# Minibinder design against a Raineyella SurA N-terminal domain-containing protein

Target sequence: MALRALPALASAGALILTLSGCAGGSGSDAVVIDGRRVSVTEVERTADAVAKTVRGDSATLRDQQLVVAALVAQALADSAAEKAGQPITPADRDAALASISGGTQIADVPDARPYAVAVGDIVYAQKALGAEAIAAQQVNTSIRVNPRYGSWDTQQMSLVSGTGSLSVPVTVR

Starting binder sequence: NEFEEQMEEYVEKVKEELEEEDVESEEAKKAKEEMIEFAEEKLEKMKKKVKETKDEEELQKFMLKLKAQIFFKKILGFPLR

Here is the predicted structure of the unmutated complex.
């Protein structure tokens, strides 16, 4: 009785696979979170600005992966705060960021600011709501990551790569 | 216990990733050591939690919380690299 209309989930899954092939594989998007797009160019710029600010060096791919990870974590933090009826205000974010070594230094660099804002949201939400509340928002959040950075693994609560710290898979199984 | 094993594997992967990083400054070396210690602390918390309950849903949520804490600390460590 109640499940006839729900086979539409299988149809939605097929649609998602089609859209993933077109949207997730392009070089233009680094991450798409509930339809909000952040470009590879934006991630590269942000990572480079942060790396230059804190290390005096250009960003590596790992630095870009950390920016992507921060953007995903920010979306989960913002979602958890909204669900709790406690949307994160700029004042709360700025105060939380100031508690982090180098946070305001990074925030003062326009190209690095997106990372600083993400960190502020994460720090605030972690203190106000706890890590469990933030992680729980994964079930309500669509996350797509450009394959160059890896993929989001909800059970590991992290960005994972098929070639990260692991050796090439054994060729014969 | 499967949750303890999963958390142990997760922490080992975190440590392997950190060992892959070339760290030159004393500040970066200190941050790396702090991250490893933090991850090991969370593994110990998981081992204790497994002794306290057999509720698989509770254990899964607790493990995910610990992974999230490790993940957030990794992000926050970026400025120190």
């Amino acid at each position: 009785m109640a499940l006839r209309a729900l086979p539409a989930l299988a149809s939605a899954g097929a649609l998602i696979l089609t859209l993933s092939g077109c949207a997730g594989g392009s070089g233009s998007d680094a991450v798409v979170i509930d339809g909000r797009r952040v470009s590879v160019t934006e991630v590269e710029r942000t990572a480079d600005a942060v790396a230059k600010t804190v290390r005096g060096d250009s960003a590596t791919l790992r630095d870009q992966q950390l920016v992507v990870a921060a953007l995903v974590a920010q979306a989960l933090a913002d979602s958890a705060a909204e669900k709790a009826g406690q949307p994160i205000t700029p004042a709360d974010r700025d105060a939380a960021l100031a508690s982090i070594s180098g946070g305001t230094q990074i925030a003062d660099v326009p190209d690095a600011r997106p990372y600083a804002v993400a960190v502020g949201d994460i720090v605030y939400a972690q203190k106000a709501l706890g890590a469990e509340a933030i992680a729980a928002q994964q079930v309500n959040t669509s996350i797509r990551v450009n394959p160059r950075y890896g993929s989001w693994d909800t059970q590991q609560m992290s960005l994972v790569s098929g070639t990260g710290s692991l050796s090439v898979p054994v060729t014969v199984r | 216990n499967e949750f303890e094993e999963q958390m142990e594997e997760y922490v080992e992967k975190v440590k392997e990733e950190l060992e892959e990083e070339d760290v030159e400054s004393e500040e970066a070396k200190k941050a790396k050591e702090e991250m490893i210690e933090f991850a090991e602390e969370k593994l110990e918390k998981m081992k204790k939690k497994v002794k306290e309950t057999k509720d698989e849903e509770e254990l899964q949520k607790f493990m995910l919380k610990l992974k999230a804490q490790i993940f957030f600390k990794k992000i926050l460590g970026f400025p120190l690299r």

All structures and binding effects described here are computed predictions, not laboratory measurements.

## Candidate 1

With the binder replacements K13R and F71L, predicted binding is stronger. R13, in helix 1, hydrogen-bonds to target Q156, whereas K13 has no stable partner. In helix 3, F71 lies against target A69, W152, M157 and S158, while the smaller L71 keeps only W152 and M157. The new bond or an easier fit could account for the gain. This candidate becomes the parent sequence.

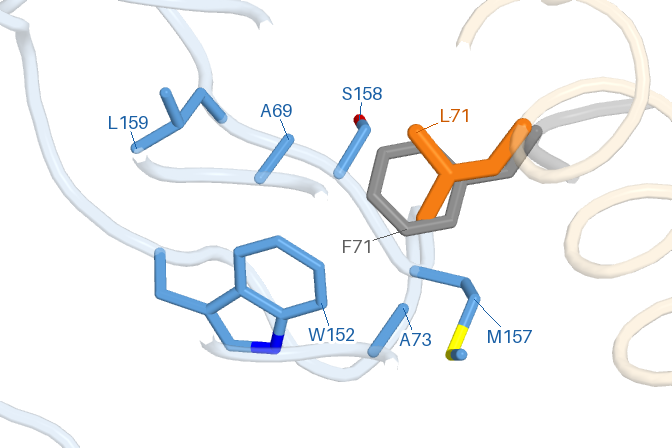
F71L near target W152 and M157, with the old side chain gray, the new one orange and target residues blue. Here and below, any dashes link polar atoms that lie close in one sampled model; only those that persist from model to model count as bonds in the text.

## Candidate 2

Q60R, K74I, L76R and P79L, all in helix 3, improve the modelled interface. L79 adds target G102 to proline's contacts with I106 and Y115, and leucine may suit the helix better. R76 retains target I100 and V123 but loses V119, I74 largely withdraws from target L66, and position 60 stays unengaged. Although their contributions cannot be separated, all four pass into the parent sequence.

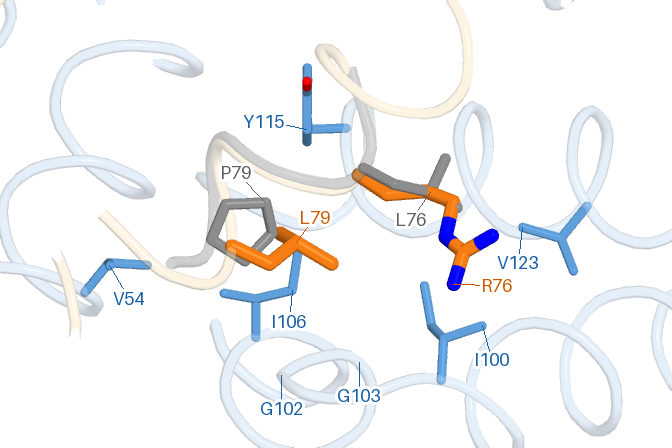
P79L and L76R near target I100, I106, Y115 and V123.

## Candidate 3

R13I with L64Q leaves predicted binding essentially unchanged. R13 only grazes target Q156 in the parent sequence, and I13 is similarly peripheral. Q64 exchanges leucine's packing on target A135 for hydrogen bonds to Q138 and the backbone of T154 and Q155, which perhaps just repay the cost of shedding water. Neither replacement is kept.

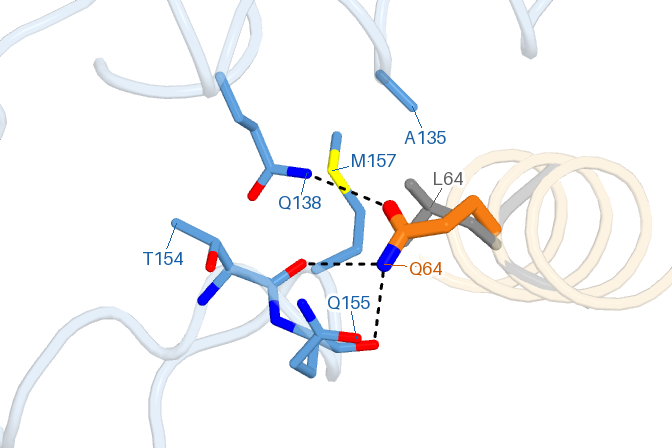
L64Q near target A135, Q138, T154 and Q155.

## Candidate 4

Combining E17I, E21D, F72M and I75Y gives a far poorer predicted binder. No reliable bound arrangement emerges, so the new contacts are unknown. In the parent sequence, E17 forms a salt bridge with target R62, E21 rests against that arginine, and F72 and I75 fill a largely nonpolar surface around target I122. Disturbing both regions together may explain the result.

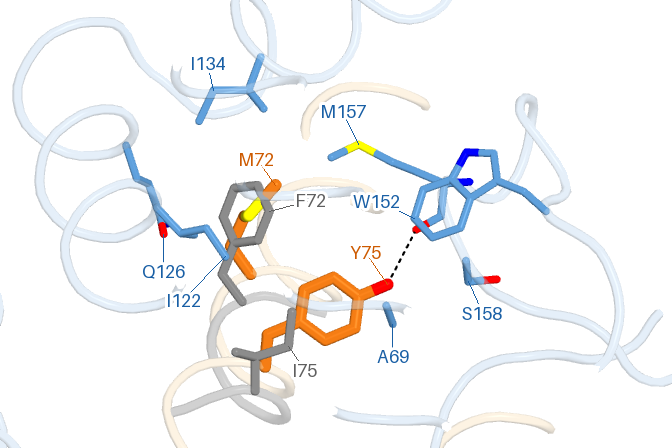
I75Y and F72M near target A69, I122 and I134.

## Candidate 5

The modelled interface deteriorates with E17D and L71F. The shorter D17 gives up the salt bridge to target R62 and bonds to the S167 backbone instead. F71 reaches target A69, W152 and S158 as well as M157, but binder I75 loses target I122 and R76 loses V123. The ring may be displacing its helix slightly.

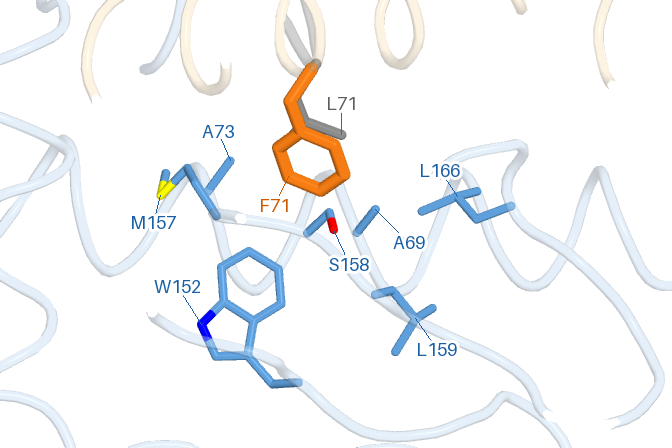
L71F near target A69, W152, M157 and S158.

## Candidate 6

Y10S and I75M weaken predicted binding. Serine is too short to maintain tyrosine's packing and backbone hydrogen bond at target Q156. M75 keeps its backbone bond to target Y115, but its flexible side chain lies on A69, A70 and A73, leaving Y115 and I122. Either loss could matter.

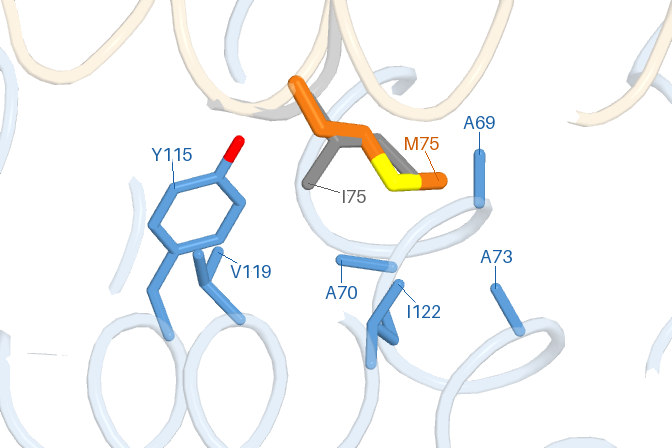
I75M near target A70, Y115 and I122.

## Candidate 7

The candidate carrying R13Y, E17S, E21G and L79A is a poorer predicted binder. S17 and G21 all but abandon target R62, removing the charge pairing, and Y13 finds no partner. A79 keeps target Y115 but falls short of G102 and I106. Shortening side chains at two separate patches probably costs useful contact.

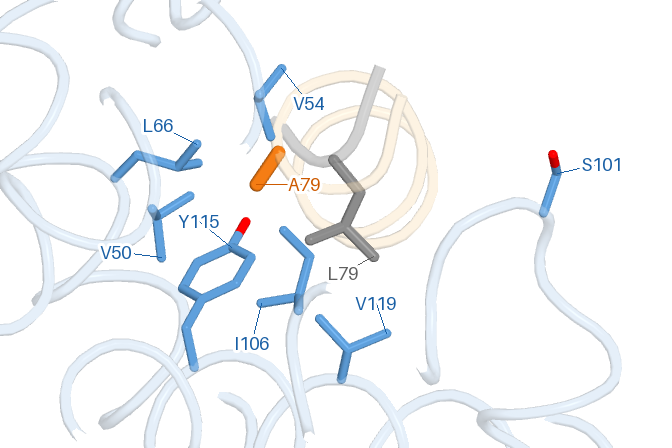
L79A near target I106 and Y115.

## Candidate 8

After L64V, A68Y, F72M and F78M, predicted binding is much weaker. V64 loosens the contact with target A135. The bulky Y68 extends beyond target M157 onto A131 and I134, three residues that position 72 loses as methionine. M78 preserves most of phenylalanine's contacts, except target A51. Binder R81 also approaches target R55, a potentially repulsive pairing.

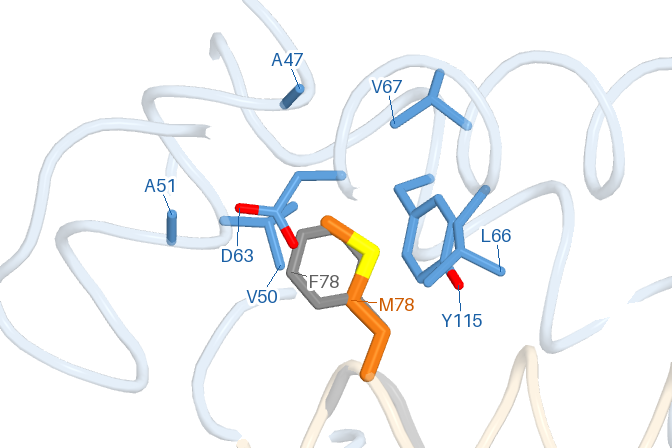
F78M near target V50, A51, L66 and Y115.

## Candidate 9

Y10F, R13E, K67A and L79P cause the modelled interface to deteriorate sharply. F10 lacks the hydroxyl that bonds to the target Q156 backbone and moves to S158. A67 cannot make lysine's hydrogen bonds to target Q155 and Q156, and E13 is unengaged. P79 loses target Y115. Stripping the polar anchors from this loop is a plausible contributor.

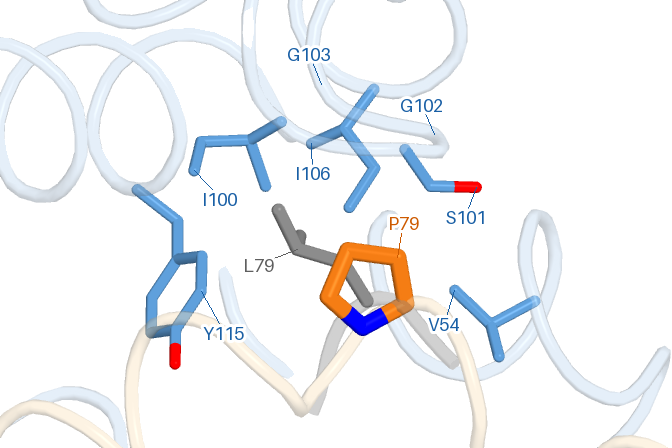
L79P near target G102, I106 and Y115.

## Candidate 10

Predicted binding is weaker with F78P and L80F. P78 forfeits the ring's packing on target V50, A51, D63, L66 and Y115, and proline may also distort the helix end. F80, though larger than leucine, loses target S101 and gains no lasting contact.

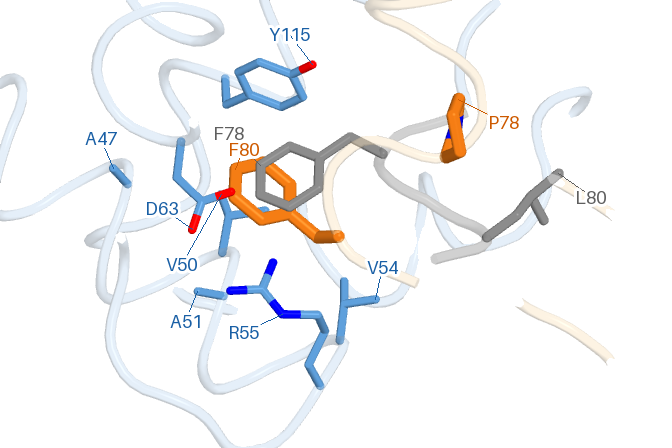
F78P and L80F near target V50, A51 and Y115, with the old binder overlaid on the new pose.

## Candidate 11

L64I, K67L, F78V and L79F yield a poorer predicted binder. I64 shifts from target A135 to Q155. L67 still touches target Q156, but its side chain cannot hydrogen-bond. The smaller V78 loses target A51 and D63, while F79 trades Y115 for I100 and G103. The added loop packing apparently does not offset the losses.

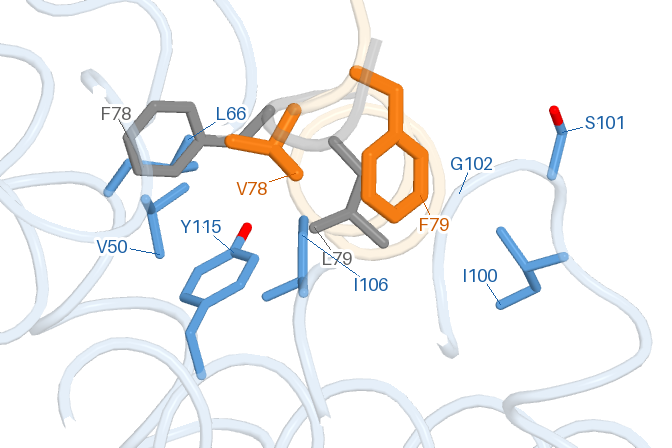
L79F and F78V near target V50, I100, I106 and Y115.

## Candidate 12

With E17I, K67T, Q69E and F72W, predicted binding is substantially weaker. I17 still contacts target R62 but has no charge to pair with it. T67 makes just a backbone bond to target Q156. E69 settles against target A131, which position 72 loses as tryptophan. Binder L64, K65 and L71 also lose contacts, suggesting that the larger ring may crowd the site.

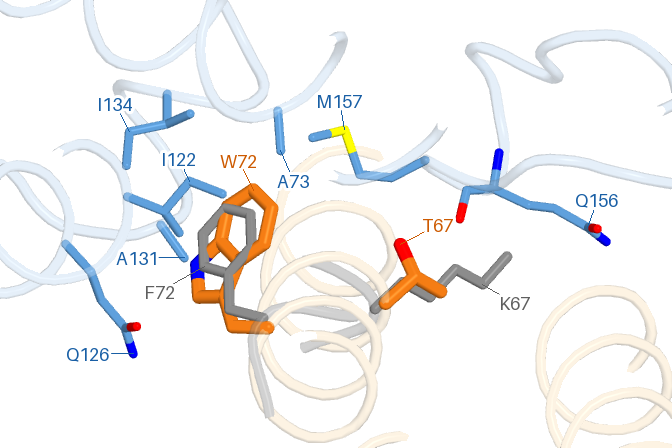
F72W and K67T near target I122, I134, Q156 and M157.

## Candidate 13

The modelled interface deteriorates markedly under F72Y, L79V, L80P and R81H. Y72 loses target A73 and brings a hydroxyl into mostly nonpolar surroundings. V79 and P80 detach from the target, and H81 remains marginal. The binder shifts, carrying F78 from target V50 and A51 to G103 and I106. Valine and proline, both poor helix formers, may unsettle this end.

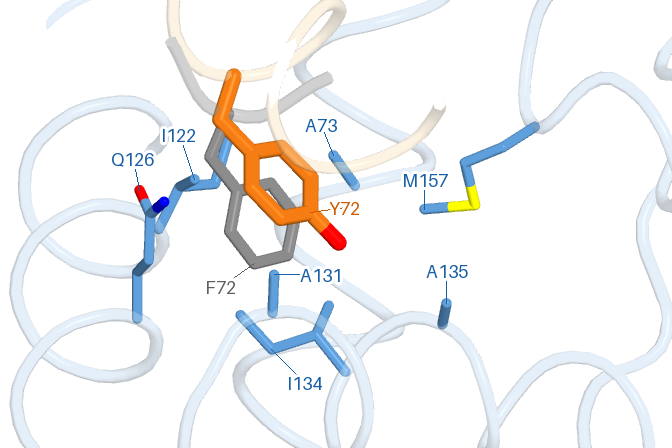
F72Y near target A73, I122 and I134.

## Candidate 14

L71I together with L79A weakens predicted binding. Isoleucine, branched closer to the backbone than leucine, moves from target M157 to S158, and A79 only brushes I106 and Y115. Binder I75, R76 and F78 each lose a nonpolar partner, which new helix 1 contacts evidently fail to make up for.

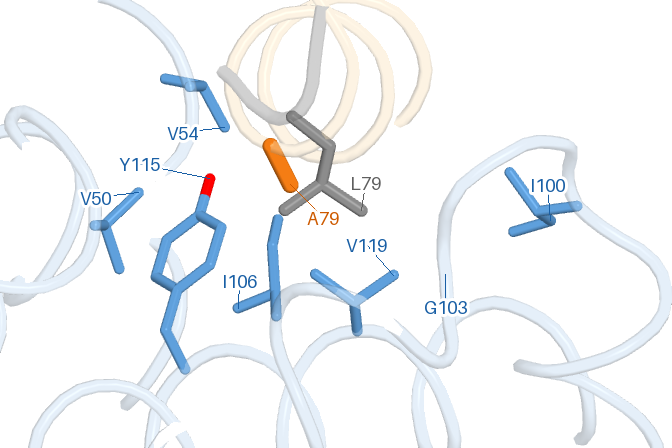
L79A near target V54, I106 and Y115.

## Candidate 15

Introducing E20Y, L71Q, I75E and L79I produces a much poorer predicted binder. Position 20 stays out of contact. Q71 places a polar amide against target M157, and E75 loses packing on A70, Y115 and I122, where a charge is probably costly. The binder moves, with I79 leaving target G102 and I106 for V50 and D63, and R81 nearing the like-charged target R55.

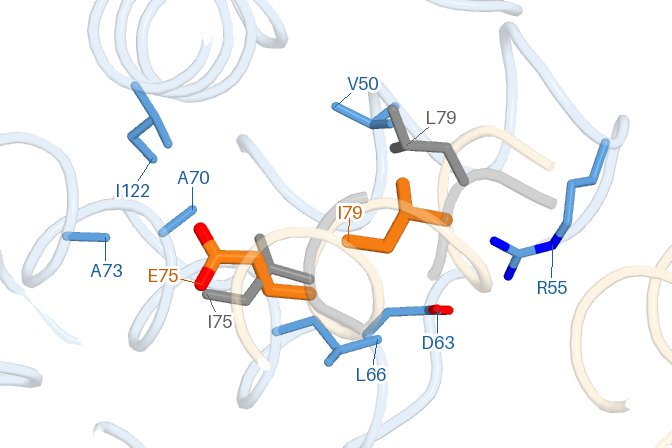
L79I and I75E near target V50, A70 and I122, with the old binder superposed on the new pose.

## Candidate 16

For E9A with L71F, predicted binding is weaker. Position 9 makes no stable target contact in either form, so the phenylalanine is the likelier cause. As in candidate 5, F71 adds target A69, W152 and S158, while binder I75 loses I122 and R76 loses V123. A broader contact at one position seems to compromise packing further along the helix.

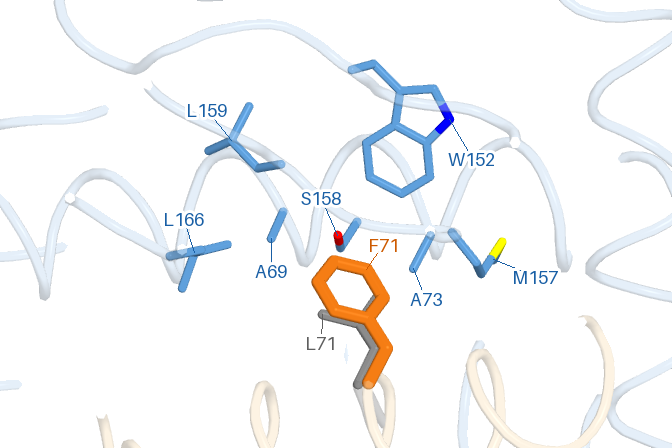
L71F near target A69, W152, M157 and S158.

## Final design and target preferences

Candidate 2 is the best design overall, carrying K13R, Q60R, F71L, K74I, L76R and P79L. It is a far better predicted binder than the starting sequence, and its interface is modelled with confidence.

Final binder sequence: NEFEEQMEEYVERVKEELEEEDVESEEAKKAKEEMIEFAEEKLEKMKKKVKETKDEEELRKFMLKLKAQILFKIIRGFLLR

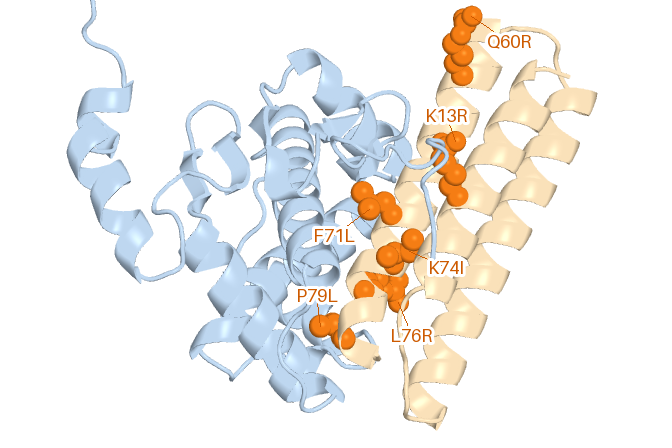
The final complex, with the target pale blue, the binder pale orange and side chains that differ from the start as orange spheres.

The predictions favor a nonpolar face on binder helix 3. Phenylalanine suits position 72, against target A73, I122, I134 and M157, and position 78, against V50, A51, L66 and Y115. Mid-sized aliphatic residues complete the face: L71 on target M157, I75 on A70, Y115 and I122, and L79 on G102, I106 and Y115.

Polar anchors flank it, with binder Y10 and K67 hydrogen-bonding to the target Q155–Q156 loop and E17 pairing with target R62. Positions 13 and 64 appear more tolerant.

The models disfavor removing those anchors, phenylalanine at 71, other rings or methionine at 72, charge at 75, and small residues or proline at 78 and 79. Because every candidate combines replacements, these preferences are inferences, with leucine over phenylalanine at 71 the most directly supported.